Scientist: The target is a PepSY domain-containing protein from Alphaproteobacteria, possibly just one domain of it: MTPFDIIARLNAARIHHTITSIRDDALLIDAAVPGERWEIEVFEDGHVEVERYRSDGEIADEAALTDLLARFSDNS

The starting design is a minibinder of 76 residues: SLMDEVLEQYETLVKTLPWFGNLEDDEIKQFGEVAEETAEQYAKTEEEKERIAKRAAEIVKKLKAKKEAAEKAAAQ

Here is the predicted structure of the unmutated complex.
Amino acid sequence: MTPFDIIARLNAARIHHTITSIRDDALLIDAAVPGERWEIEVFEDGHVEVERYRSDGEIADEAALTDLLARFSDNS
Amino acid sequence: SLMDEVLEQYETLVKTLPWFGNLEDDEIKQFGEVAEETAEQYAKTEEEKERIAKRAAEIVKKLKAKKEAAEKAAAQ
């Protein structure tokens, strides 16, 4: 299955997505649906790797953003 | 705009993925179709749709040029 076949199917299903490259041998499709985010990586040789992330259902406020930035963007 | 962001994502793939120079003609056509289709989800006027079509065609032209360059390098 080509990455373009995958994108055409996402469009037909009206699933919002973005595309990018973080490796020179693969294309990354990031798709969002209610409660889930899907990372679909299509490699130059045509194989596909998929990872699904499920929401825990919690909606946090700005303090969570502050915590994220303090925890992961320091100089360590 | 969102439609411009989509087209920029597709143009960036052409610039960054070396294996895009090896795409088949059918895959190049499909690439242009999904780029245009994805961006058109955010178009509000016929003028915006015409601009998307022009921009997608320019990106496809760059992809074809990348393929031609790759073919010339392989012939050495």

How does it sit on the target?

Colleague: All the structures and binding effects here are computed, with nothing measured experimentally. The binder's first helix lays Gln9, Tyr10 and Leu13 against the target strand around Ile19. Binder Leu17, Pro18 and Trp19 meet the target loop from Ser21 to Asp25. Binder Phe20, Leu23, Gln30, Phe31 and Val34 surround Phe4 on a target helix, and the binder's third helix also hydrogen-bonds to target Thr2, Asp5, Asn11 and His16.

Scientist: What does Tyr10 to Val do, in the binder's first helix?

Colleague: Predicted binding is greatly reduced. Tyr10 rests against target Ile19, and with valine the binder cannot be placed reliably. The shorter side chain may fail to reach that hydrophobic partner.

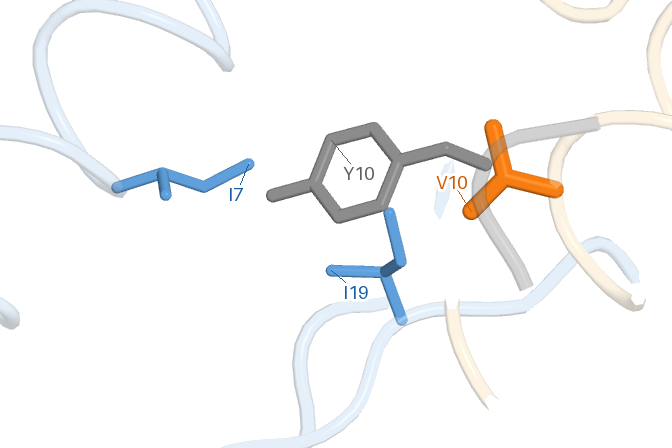
Tyr10 to Val, overlaid on the parent's pose near target Ile7 and Ile19, with the old side chain gray, the new one orange and target residues blue. Dashes in these pictures mark polar contacts in a single prediction; a bond that most other predictions lack is treated as absent in the text.

Scientist: And Thr38 to Glu, in the third helix?

Colleague: That variant is far inferior by the score. Thr38 hydrogen-bonds to target Asn11, whereas the variant has no dependable bound arrangement. A longer, charged side chain may fit poorly there.

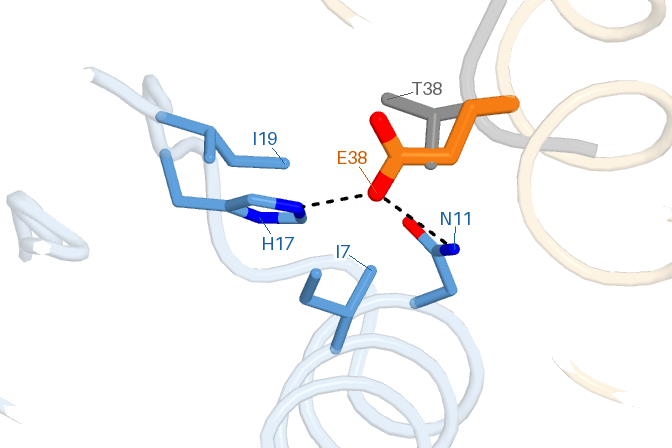
Thr38 to Glu, with target Ile7, Asn11, His17 and Ile19.

Scientist: What about Leu13 to Phe, in the first helix?

Colleague: It is predicted to be severely damaging. Leu13 nestles against target Ile19, Thr20 and Leu27. Phenylalanine is also hydrophobic, but leaves the docking uncertain, perhaps because its ring is too bulky.

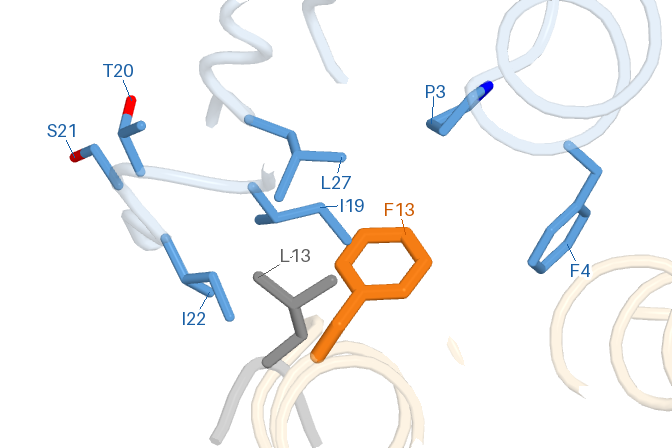
Leu13 to Phe, with target residues including Ile19, Thr20 and Leu27.

Scientist: Glu33 to Thr, in the third helix?

Colleague: Predicted binding is essentially unchanged. Neither residue makes a lasting target contact. Binder Phe20 gains contact with target Leu27, to no evident benefit, and the starting design remains the parent.

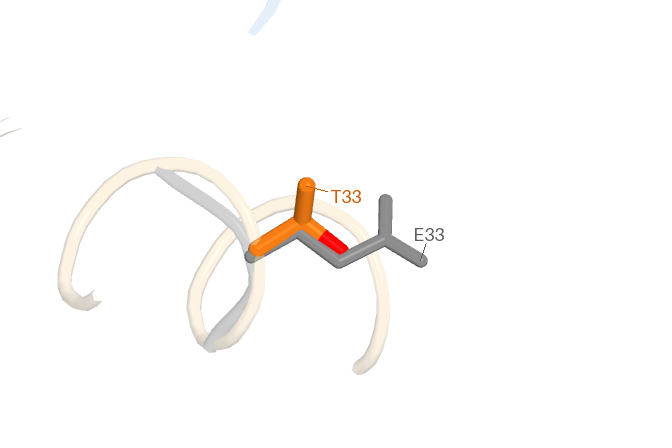
Glu33 to Thr, with no target residue near enough to draw.

Scientist: Suppose that helix takes Glu27 to Ser, Val34 to Phe and Tyr42 to Trp together.

Colleague: The variant is much less likely to bind, by the model, and its placement is unreliable. In the parent, Glu27 grazes target Thr2 and Phe4, Val34 fits against target Phe4, Ile7 and Ala8, and Tyr42 hydrogen-bonds to target His16. A ring at position 34 could crowd the target helix, but no mutation is isolated.

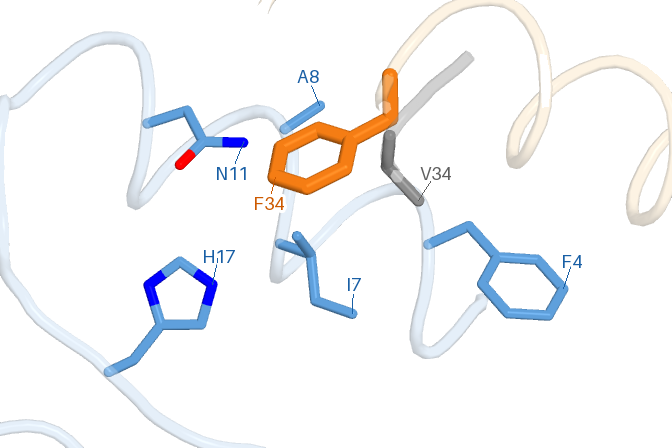
Val34 to Phe, overlaid on the parent's pose, with target residues including Phe4, Ile7 and Ala8.

Scientist: How about Pro18 to Phe in the second helix, Leu23 to Glu in the following loop, and Glu27 to Gln?

Colleague: Together they are predicted to diminish binding sharply, and no convincing complex emerges. Pro18 originally touches target Asp24, Leu23 covers target Phe4, and Glu27 is peripheral. Placing charge beside that hydrophobic ring is one possible cause, though the effects cannot be separated.

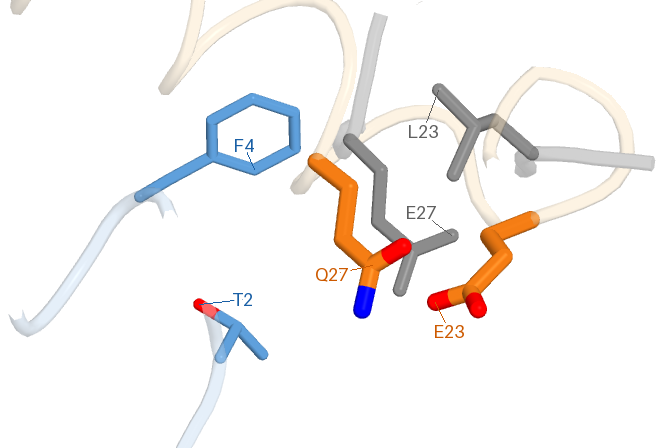
Glu27 to Gln and Leu23 to Glu, with target Thr2 and Phe4.

Scientist: And Tyr10 to Glu and Tyr42 to Met, with Leu17 to Met in the first loop?

Colleague: By the score this is far inferior, with no trustworthy docking. The parent's Leu17 lies against target Ser21 and Asp24. Glutamate seems a poor partner for target Ile19, and methionine lacks tyrosine's hydroxyl for bonding to target His16, but any of the mutations could contribute.

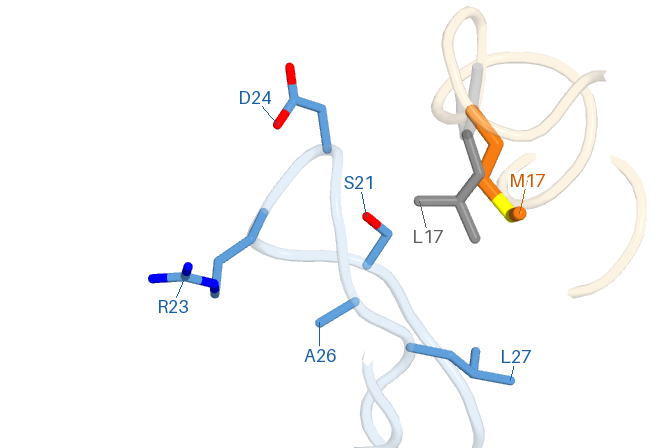
Leu17 to Met, overlaid on the parent's pose, with target residues including Ser21 and Asp24.

Scientist: What of Tyr10 to Met, Leu13 to Met and Leu17 to Gln?

Colleague: Predicted binding is again greatly reduced, and the new contacts cannot be assigned. The original residues line the target's Ile19 strand and adjoining loop. More flexible replacements may collectively loosen that fit.

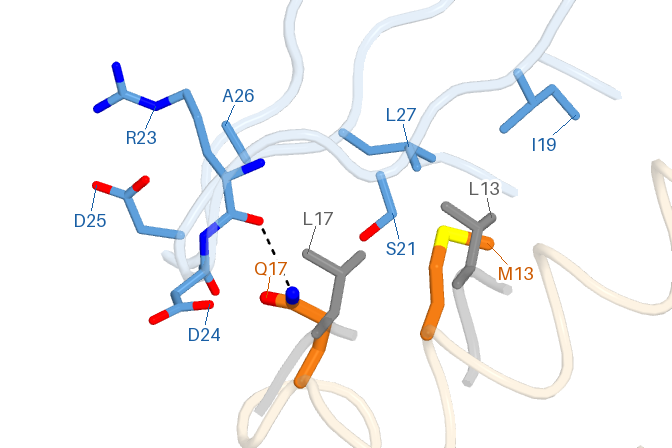
Leu17 to Gln and Leu13 to Met, with target residues including Ile19, Ser21 and Leu27.

Scientist: Phe20 to Asp in the second helix, with Phe31 to Asn and Tyr42 to His in the third?

Colleague: The combination is predicted to be highly damaging, leaving the binder without a clear position. Both phenylalanines contact target Phe4, so polar replacements plausibly dismantle its hydrophobic surroundings. Changing the partner of target His16 may matter too. The parent is still the starting design.

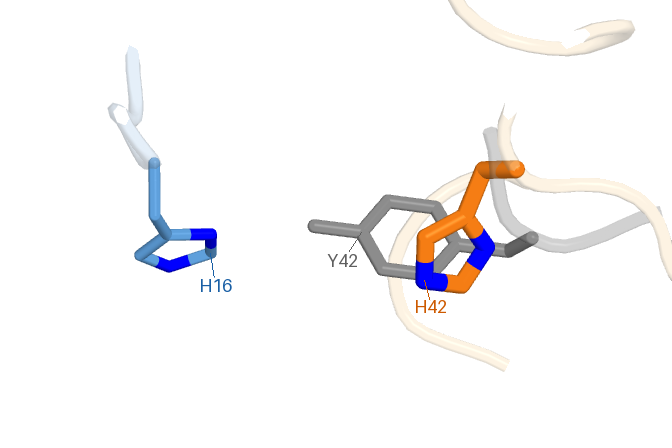
Tyr42 to His, overlaid on the parent's pose, with target His16.

Scientist: What does Leu13 to Val do?

Colleague: It is predicted to boost binding, and this variant becomes the parent. Valine keeps the contacts with target Ile19, Thr20 and Leu27. Binder Leu17 now reaches target Ala26, binder Trp19 meets target Phe43, and binder Asn22 hydrogen-bonds to target Glu44. Given the phenylalanine result, space seems limited, and a smaller hydrophobic residue may let its neighbours settle closer.

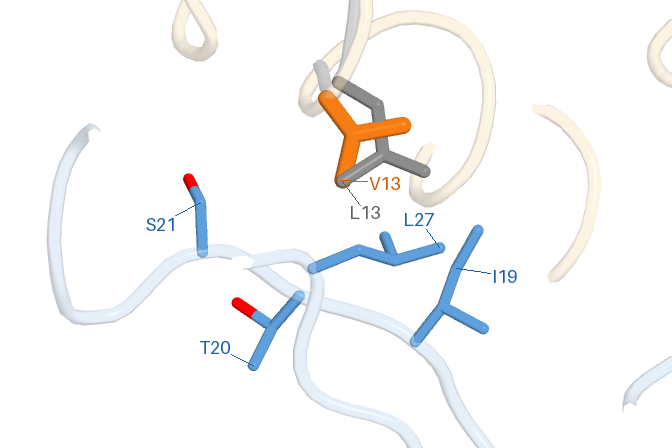
Leu13 to Val, with target Ile19, Thr20, Ser21 and Leu27.

Scientist: And Leu17 to Asn, with Asn22 to Arg in the second helix and Glu27 to Gln?

Colleague: This variant is superior by the score, and all three mutations join Val13 in the new parent. Leu17 simply leans against target Ser21, Asp24, Ala26 and Leu27, while asparagine hydrogen-bonds to Ser21 and the backbone of target Arg23 and Ala26. Its short amide appears to suit the loop's polar groups. Arg22 turns the hydrogen bond with target Glu44 into a salt bridge, and Gln27 touches target Phe4 where glutamate touches Thr2.

Binder Trp19 also gains target Ala26 and Val42, plus a bond between its backbone and that of target Asp24, although binder Thr16 loses a hydrogen bond to target Ser21. No single mutation can take the credit.

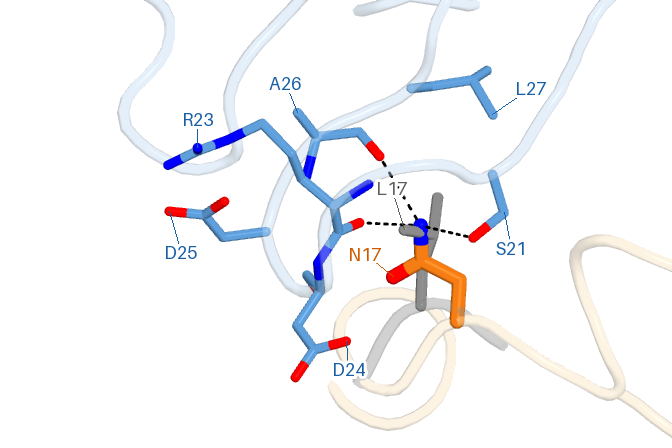
Leu17 to Asn, with target residues including Ser21, Arg23 and Ala26.

Scientist: What about Trp19 to Met, in the second helix?

Colleague: Predicted binding is reduced, so tryptophan stays. Methionine preserves the backbone bond to target Asp24 and contacts with Asp25, Ala26 and Glu44, but gives up target Pro3, Val42 and Phe43. Binder Val34 also loses target Phe4, while binder Asn17 gains Asp24. The broad indole ring probably covers surface that a slender chain cannot.

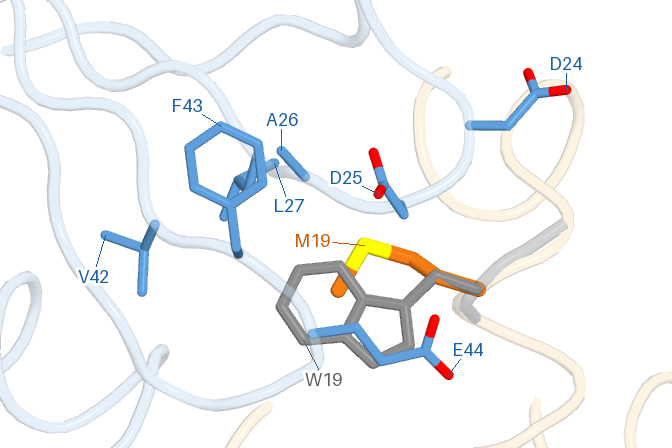
Trp19 to Met, with target residues including Val42, Phe43 and Glu44.

Scientist: Ala56 to Val, in the fourth helix?

Colleague: It is predicted to be tolerated, with no real gain, and is not kept. Neither side chain consistently touches the target.

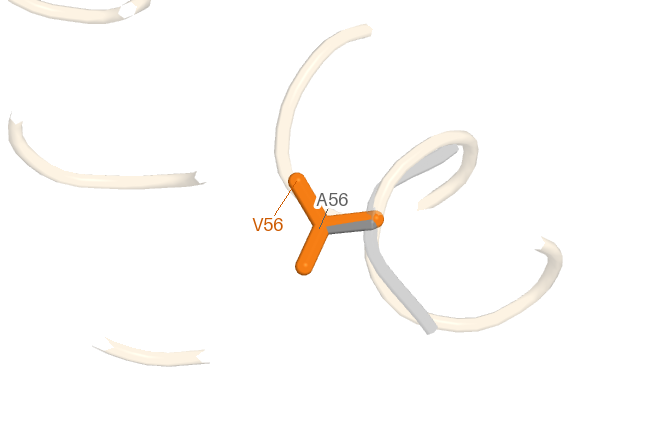
Ala56 to Val, with no target residue within drawing range.

Scientist: How do Lys15 to Asp in the first helix, Trp19 to Met and Thr38 to Ser fare together?

Colleague: By the model, the variant is less likely to bind, and the parent stands. Position 15 has no stable target contact either way, and serine retains the hydrogen bond to target Asn11. Met19 sheds the same contacts as before. Binder Val34 and Glu37 lose target Phe4 and Asn11 respectively, while binder Asn17 and Arg22 gain contacts with target Asp24. Losing tryptophan is a likely contributor, since that alone is unfavorable.

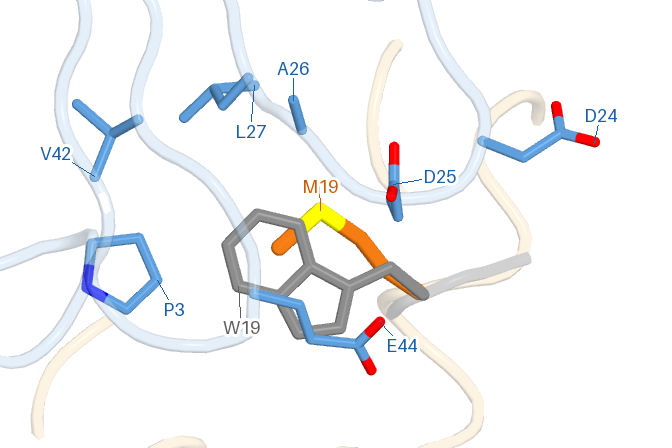
Trp19 to Met, with target residues including Pro3, Asp24 and Val42.

Scientist: And Gln41 to Asn in the third helix, Thr45 to Ser in the next loop, and Glu46 to Asp in the fourth helix?

Colleague: The variant is about level by the score and is not adopted. The shorter amide at 41 still hydrogen-bonds to target Asn11, and the other positions hold no persistent target contact before or after.

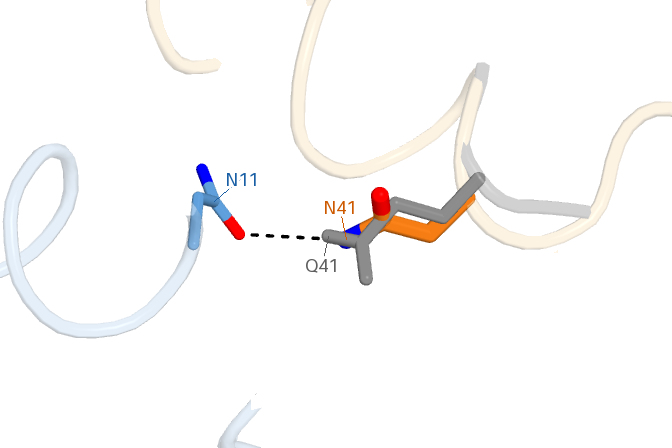
Gln41 to Asn, with target Asn11.

Scientist: What does Lys29 to Glu do, in the third helix?

Colleague: It leaves predicted binding about unchanged, and the parent is retained. Neither residue steadily engages the target, which probably explains why reversing the charge matters so little.

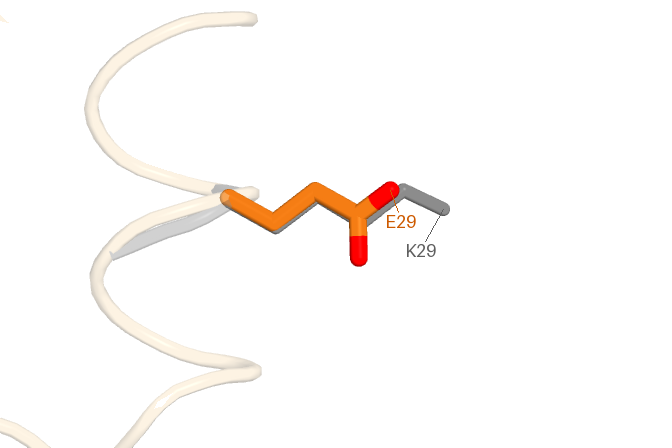
Lys29 to Glu, with no target residue close enough to show.

Scientist: Which design is best overall?

Colleague: The one carrying Leu13 to Val, Leu17 to Asn, Asn22 to Arg and Glu27 to Gln. It is far superior to the start by the score, with a confidently predicted interface: SLMDEVLEQYETVVKTNPWFGRLEDDQIKQFGEVAEETAEQYAKTEEEKERIAKRAAEIVKKLKAKKEAAEKAAAQ

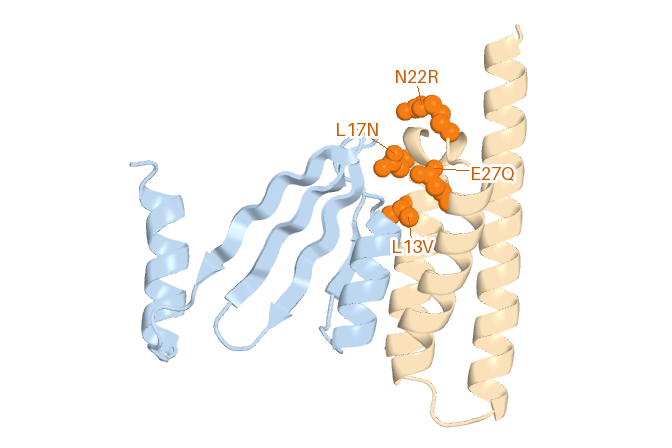
The whole final complex, with the target pale blue, the binder pale orange and side chains that differ from the start as orange spheres.

Scientist: So what does this target want from a binder?

Colleague: Along target Ile19, the predictions favor binder Tyr10 and a compact hydrophobic residue, valine, at 13. They favor a broad tryptophan at 19, spanning target Pro3, Ala26, Val42 and Phe43. Binder Asn17 bonding to the target loop, Arg22 pairing with target Glu44 and Gln27 beside target Phe4 are favored as a set. The best model also keeps hydrophobic binder residues at 20, 23, 31 and 34 around Phe4, and neutral hydrogen-bonding ones at 38, 41 and 42 facing target Asn11 and His16.

The predictions argue against valine at 10, phenylalanine at 13, methionine at 19 and glutamate at 38. Less directly, through combined mutations, they discourage polar replacements in the hydrophobic cluster around target Phe4. The changes tried away from the interface appear to offer little.